Nanobody variants against an HTH Mu-type domain-containing protein

The target, an HTH Mu-type domain-containing protein from Pseudomonadota (possibly a single domain of it): MPAPVREALAQRELTAAYESRPDYQRNDYLGWIAAAKLEVTRAKRLAQMLDELARGDVYMNMIWRRRVPVR

The starting nanobody, numbered sequentially rather than by an antibody scheme: QLQLVESGGGLVQAGGSLRLSCTASGSYYRIGWFRQGPGKEREFVAVIAASDGSTYYVDSVKGRFTISRDNAKNTLYLQMNSLKSEDTAVYYCAALVMDPDVTWYWGKGTRVTVSS

This is the structural model for those sequences.
Amino acid sequence: MPAPVREALAQRELTAAYESRPDYQRNDYLGWIAAAKLEVTRAKRLAQMLDELARGDVYMNMIWRRRVPVR
Amino acid sequence: QLQLVESGGGLVQAGGSLRLSCTASGSYYRIGWFRQGPGKEREFVAVIAASDGSTYYVDSVKGRFTISRDNAKNTLYLQMNSLKSEDTAVYYCAALVMDPDVTWYWGKGTRVTVSS
């Protein structure tokens, strides 16, 4: 895990949320962030991961875990 | 645009089996199965990693459903055994593409009806 990603997780207190995700989600987030060629893109991808971890039920723009019906 | 075509749905008695197929028209980062039962939200069923073939299942289908891929045919399968009435749903194939934008592509769905 790149140090900036680890530090961002710690700063937002989302390390446990990240570690609770299935391996495929964790690998996808790290690969996606690392594949960004521009720093602004990498920062946006990191921010999106952190926001989705904070919400808990979203993964790569998709609800992945059943919740009580909200629609 | 990535196209996904499901097949294999139908009517089956409880305890029976079905195998769903999903053929993709192109490349994706990850692929899996979701379902929507009558009066319910769409829910995750199973996903398989394109990179290492690792699988994840919702608890309610563990031990009964098996997800697999045939890379030569670009086809995803869901083998459904020991079917229960609560498995009745429209089953959707869904694929994640990450570039240029994070996008999920969805098939039109295939209906599975489990009768008691």

All structures and outcomes here are computed predictions of the interface, and none has been checked by experiment.

1. Q: In the starting design, the first parent, binder Arg30 forms a salt bridge with target Asp28, rests against Tyr24, and hydrogen-bonds to Tyr59 and the Tyr24 backbone. What does R30S do? A: The mutant ranks worse. Ser30 hydrogen-bonds to Asp28 but reaches neither tyrosine. Binder Leu96 gains contact with target Tyr59, and binder Met98 a backbone hydrogen bond to target Trp32, while the one from binder Val102 to target Asn61 disappears. A short, neutral side chain probably cannot replace arginine's combination of reach and charge.

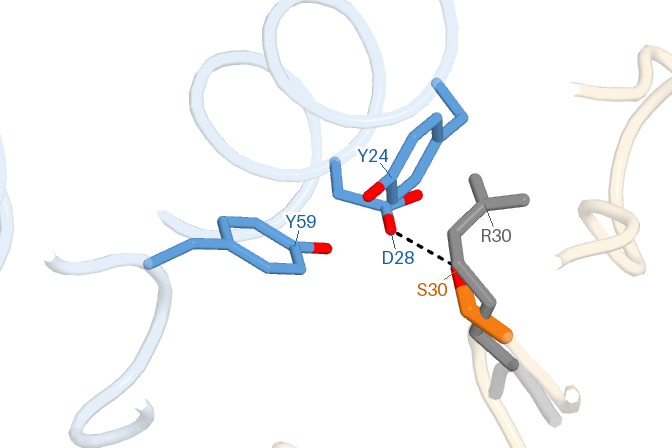
R30S beside target Tyr24, Asp28 and Tyr59, with the old side chain in gray, the new one in orange and target residues in blue. Each close-up shows one of several predicted models, with close polar atoms joined by dashes; the description keeps to bonds found in a majority of the models.

2. Q: Binder Leu96 lies against target Met60. How does L96G compare with the parent? A: It is a far poorer predicted binder, and its position on the target is uncertain. Removing the whole side chain may leave a cavity and loosen the backbone at the base of the binder's third binding loop.

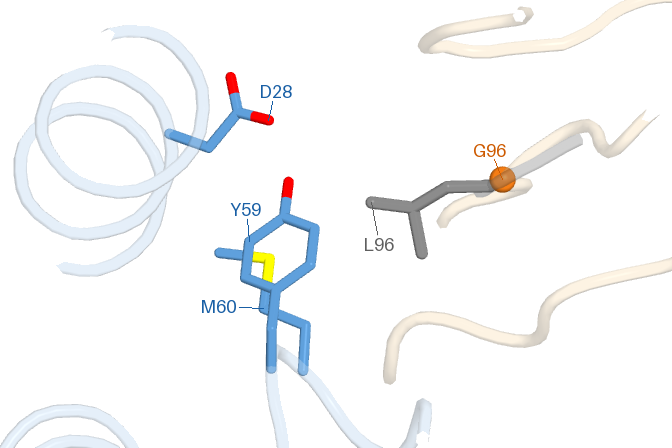
L96G with target Asp28, Tyr59 and Met60.

3. Q: R30Y puts an aromatic ring in place of the binder arginine that meets target Tyr24, Asp28 and Tyr59. What follows? A: The edit is expected to hurt badly. No reliable arrangement of the complex emerges, so the new contacts are unknown. Tyrosine has no positive charge for Asp28, and its rigid ring may fit poorly where a flexible chain lay.

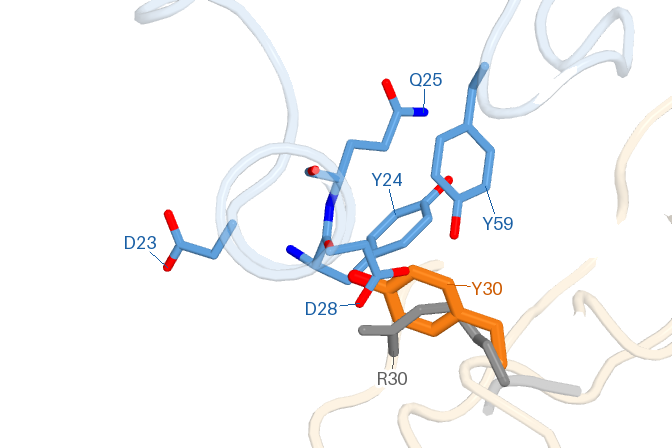
R30Y, overlaid on the parent's pose, with target Asp23, Tyr24, Gln25, Asp28 and Tyr59.

4. Q: How does R30P fare, with proline replacing the binder arginine paired with target Asp28? A: It ranks far worse than the parent and cannot be placed with confidence. Proline offers neither a charge nor a hydrogen-bond donor, and its constrained backbone may also distort this stretch of the binder.

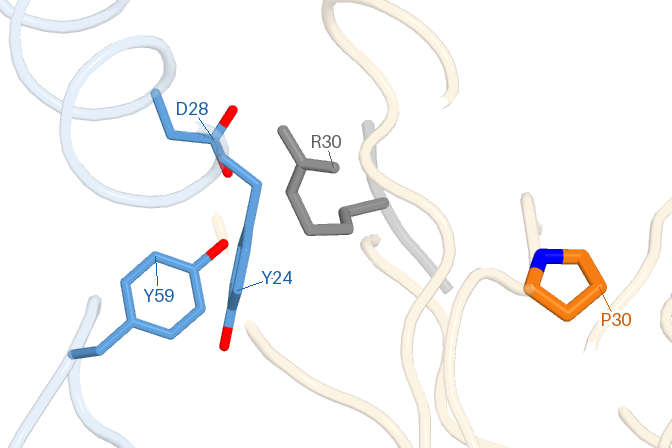
R30P, superimposed on the parent's pose, with target Tyr24, Asp28 and Tyr59.

5. Q: Binder Arg30 leans on target Tyr24 besides making its polar contacts. What is the effect of a hydrophobic replacement, R30L? A: The result is a poorer predicted binder, with no dependable picture of its contacts. Leucine could in principle sit against a ring, but it cannot pair with target Asp28, which likely accounts for part of the loss.

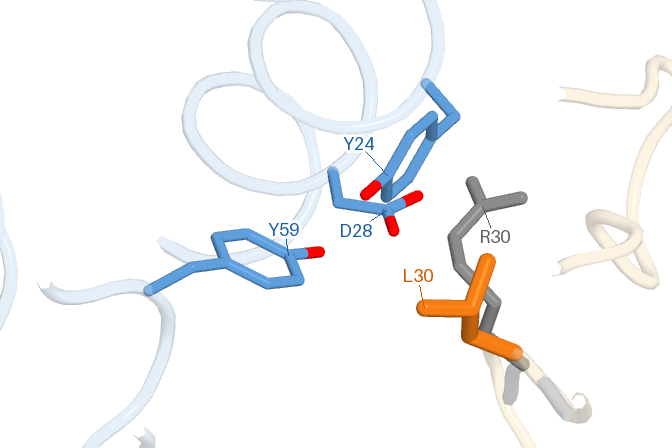
R30L near target Tyr24, Asp28 and Tyr59.

6. Q: R30K keeps a positive charge where binder Arg30 engages target Asp28, Tyr24 and Tyr59. Where does this mutant rank? A: It ranks worse. Lys30 retains the salt bridge to Asp28 but loses the tyrosine contacts. Charge alone thus seems insufficient: arginine's flat guanidinium group can pack and hydrogen-bond in ways that lysine's small amine cannot.

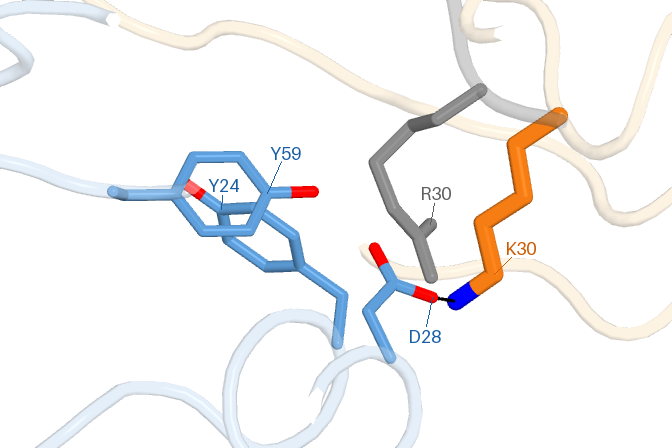
R30K alongside target Tyr24, Asp28 and Tyr59.

7. Q: Binder Trp104 sits against target Tyr59 and Met62 and hydrogen-bonds to the backbone of Met60. What is expected of W104M? A: The edit is expected to hurt greatly, and it leaves the binding geometry unresolved. Methionine is hydrophobic too, but it lacks the broad ring and the indole NH, which together probably suit this target loop.

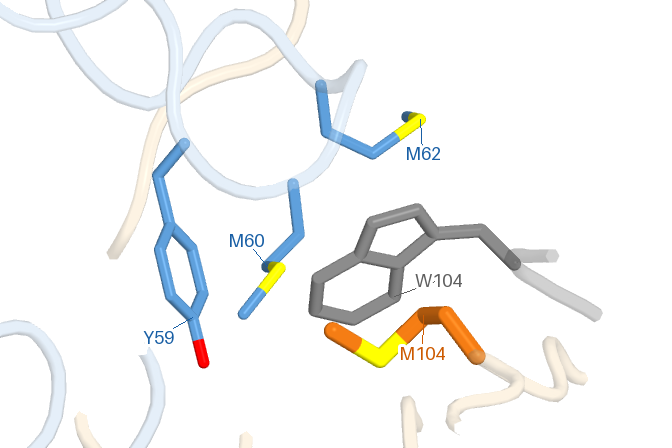
W104M with target Tyr59, Met60 and Met62.

8. Q: Binder Val102 touches target Trp32, Met60 and Asn61, with a backbone hydrogen bond to Asn61. How does V102F perform? A: This mutant is a much poorer predicted binder. Its placement is too uncertain to read contacts from. A plausible explanation is that valine already fills the available space, so a phenyl ring crowds the site.

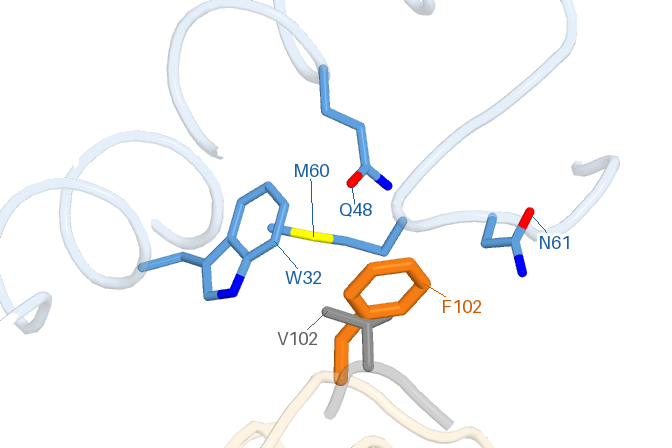
V102F among target Trp32, Gln48, Met60 and Asn61.

9. Q: L96F enlarges the binder leucine that contacts target Met60. What happens? A: The mutant ranks worse than the parent. Phe96 still meets Met60, but nearby binder Met98 loses its packing against target Asp28 and Met60. The ring appears to displace a neighbor without adding a new contact of its own.

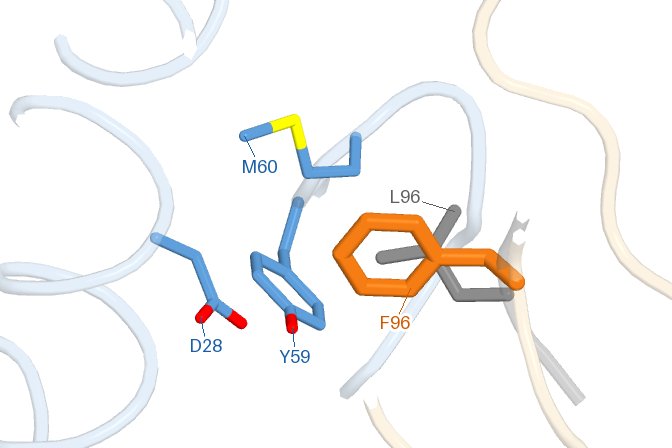
L96F beside target Asp28, Tyr59 and Met60.

10. Q: Binder Asp99 makes no consistent contact with the target. What comes of lengthening it by a methylene group in D99E? A: The edit is expected to help. Glu99 forms a salt bridge with Arg45 on a target helix, probably because the longer chain brings the same negative charge within reach. This mutant becomes the parent.

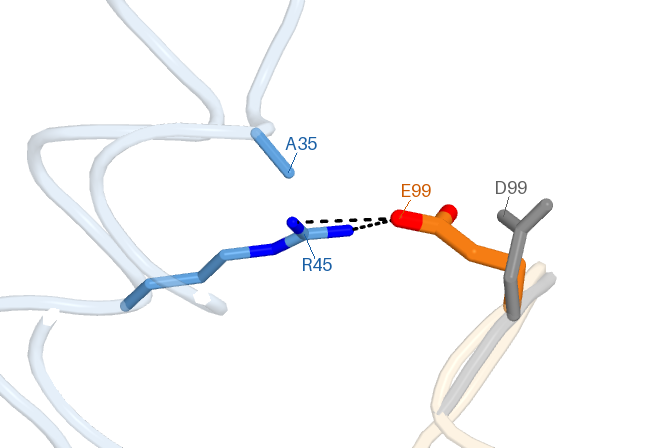
D99E with target Ala35 and Arg45.

11. Q: Binder Pro100 only grazes target Arg45. How does P100Y compare with the parent, which now carries Glu99? A: It ranks far worse, with no well-defined complex. The contacts do not explain so large a drop. Proline may hold the binder loop in shape, or tyrosine may be too bulky for this spot.

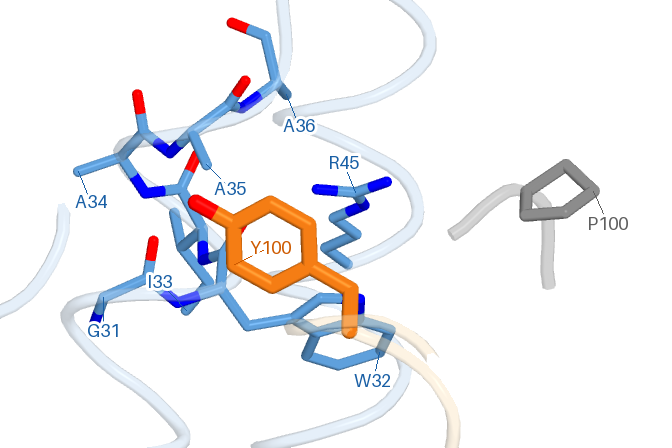
P100Y, laid over the parent's pose, with target Gly31, Trp32, Ile33, Ala34, Ala35, Ala36 and Arg45.

12. Q: Binder Met98 nestles against target Asp28, Trp32 and Met60. What does M98Y bring? A: It gives a far poorer predicted binder. Tyr98 keeps the Trp32 contact and hydrogen-bonds to the Asp28 backbone, but no longer packs against Asp28 or Met60. Flexible methionine presumably follows the surface between the target's helix and loop better than a rigid ring does.

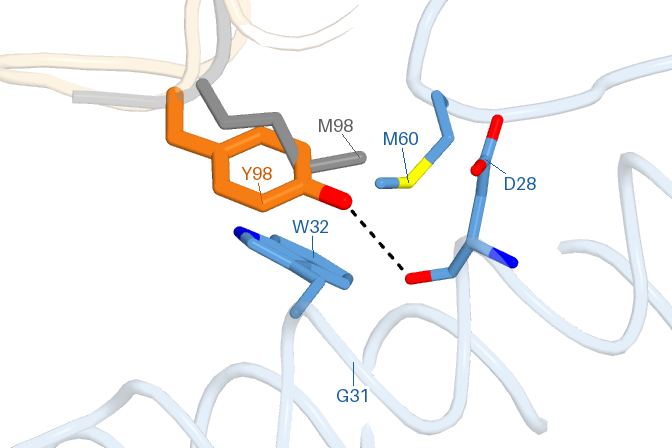
M98Y near target Asp28, Gly31, Trp32 and Met60.

13. Q: V102W places tryptophan where binder Val102 meets target Trp32, Met60 and Asn61. What is the outcome? A: The edit is expected to hurt severely. Trp102 spreads over target Asp28, Gly31, Trp32 and Met60 but loses Asn61, including the backbone hydrogen bond. Binder Leu96, Met98 and Glu41 lose contact with target Met60, Asp28 and Arg66, respectively. Binder Asp101 gains a salt bridge to target Arg45, while binder Lys40 comes near the like charge of target Arg66. The large ring seems to shift the interface at a cost that its new contacts do not repay.

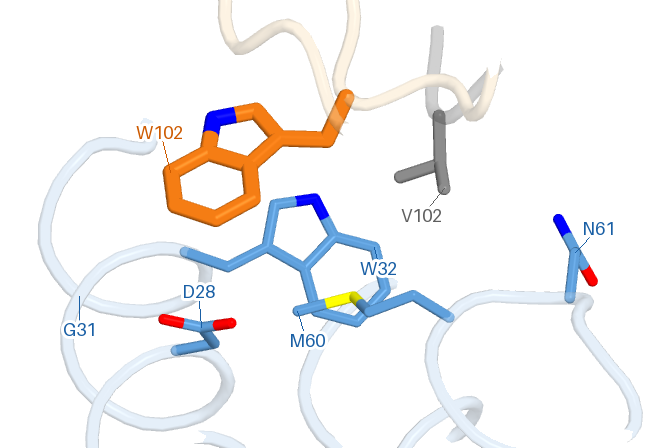
V102W among target Asp28, Gly31, Trp32, Met60 and Asn61.

14. Q: Binder Val47, in the nanobody framework, touches target Tyr24. How does V47T, which swaps a methyl group for a hydroxyl, fare? A: The mutant is a better predicted binder. Thr47 touches Tyr24 as valine did, so the contacts do not show why. A similarly shaped but more polar residue may suit a partly exposed site. The edit joins D99E in the parent.

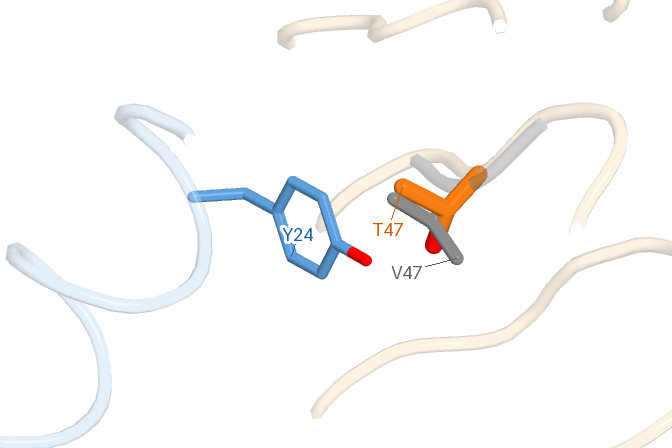
V47T next to target Tyr24.

15. Q: Binder Tyr56 lies across target Pro22 and Tyr24. What is the effect of Y56K? A: The mutant ranks worse. Lys56 still reaches Tyr24 but gives up Pro22. Aromatic rings generally pack well against proline, and a narrow, charged chain probably covers less of this patch.

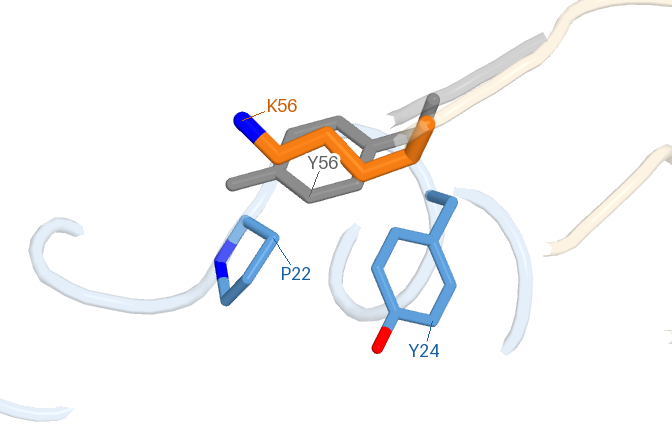
Y56K with target Pro22 and Tyr24.

16. Q: L96V shortens the binder leucine that rests on target Met60. Where does it stand against the parent? A: It ranks about the same, and the parent keeps Leu96. Val96 has no persistent target contact, which suggests that touching Met60 from here is dispensable. Taken with the glycine and phenylalanine mutants, this points to a need for a medium-sized side chain that supports the binder's own loop.

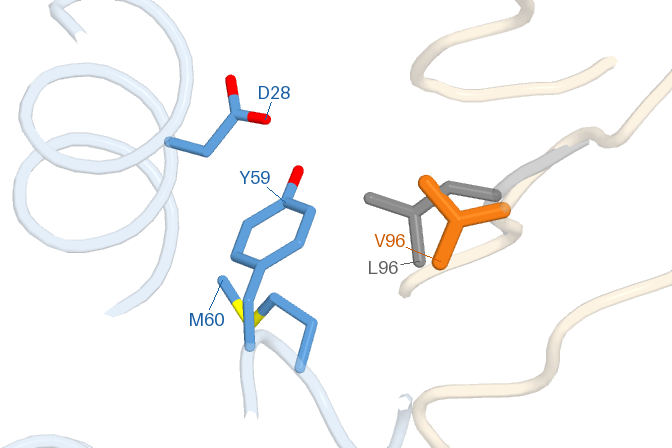
L96V alongside target Asp28, Tyr59 and Met60.

17. Q: Y56W exchanges the binder tyrosine on target Pro22 and Tyr24 for a larger ring system. What results? A: This mutant ranks better and becomes the parent, with Thr47 and Glu99 retained. Trp56 contacts the same target residues, so no new partner explains the gain. The broader indole may cover them more fully, consistent with the decline seen for slender lysine.

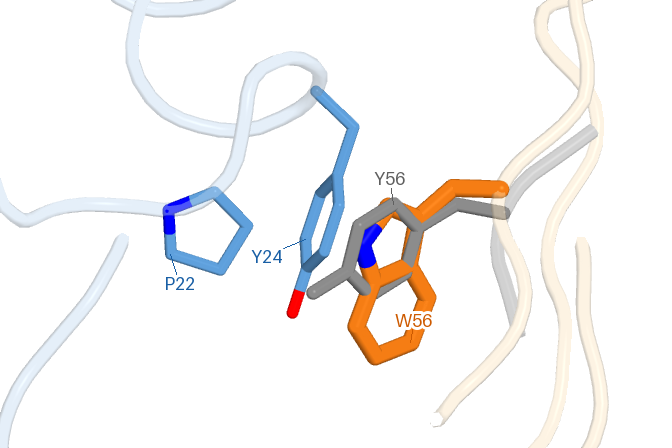
Y56W beside target Pro22 and Tyr24.

18. Q: In the current parent, binder Arg30 rests against target Tyr24 and forms a salt bridge with Asp28. What does R30Y do in this background? A: It is again expected to hurt badly, and no trustworthy placement is found. The edits carried so far apparently cannot make up for losing arginine's charge and shape, and the parent keeps Arg30.

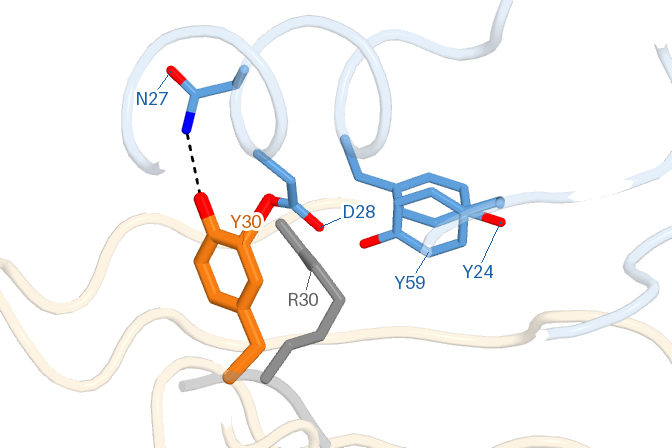
R30Y with target Tyr24, Asn27, Asp28 and Tyr59.

The best design overall carries V47T, Y56W and D99E and is a far better predicted binder than the start, with a confidently modelled interface: QLQLVESGGGLVQAGGSLRLSCTASGSYYRIGWFRQGPGKEREFVATIAASDGSTWYVDSVKGRFTISRDNAKNTLYLQMNSLKSEDTAVYYCAALVMEPDVTWYWGKGTRVTVSS

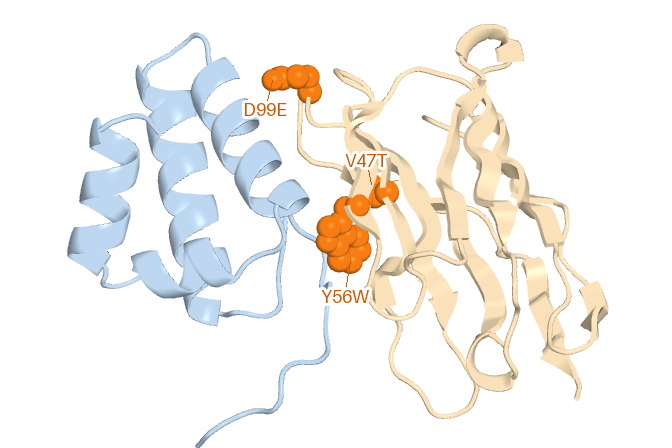
The whole final complex, with the target in pale blue, the binder in pale orange and the side chains changed by V47T, Y56W and D99E as orange spheres.

The predictions favor a binder that covers the target's helical residues Tyr24, Asp28 and Trp32 together with its loop from Tyr59 to Met62. Binder position 30 is best served by arginine, which pairs with target Asp28 while resting on Tyr24. Serine, leucine and lysine rank worse there, and tyrosine and proline far worse. In the third binding loop, the favored residues are flexible Met98 and compact Val102 against target Trp32 and Met60, and Trp104 for its ring packing and hydrogen bond to the target backbone. Binder position 96 suits a medium aliphatic residue, either leucine or valine.

Around this center, the predictions prefer glutamate at binder position 99 to reach target Arg45, a broad aromatic ring at 56 over target Pro22 and Tyr24, and threonine over valine at 47. The final model also places binder Tyr29 on target Asp28, binder Phe34 and Trp106 on target Met62, and binder Phe44 on target Tyr24. Binder Glu41 meets target Arg66, and binder Arg42 hydrogen-bonds to the backbone of target Ile63. No mutant tests those positions, so their importance is unknown.

The predictions weigh against aromatic side chains at binder positions 96, 98, 100 and 102, glycine at 96, lysine at 56 and methionine at 104. They favor keeping Pro100 even though it scarcely meets the target. Added bulk is expected to help over target Pro22 and Tyr24, but to hurt near target Trp32 and Met60, where the fit already appears close.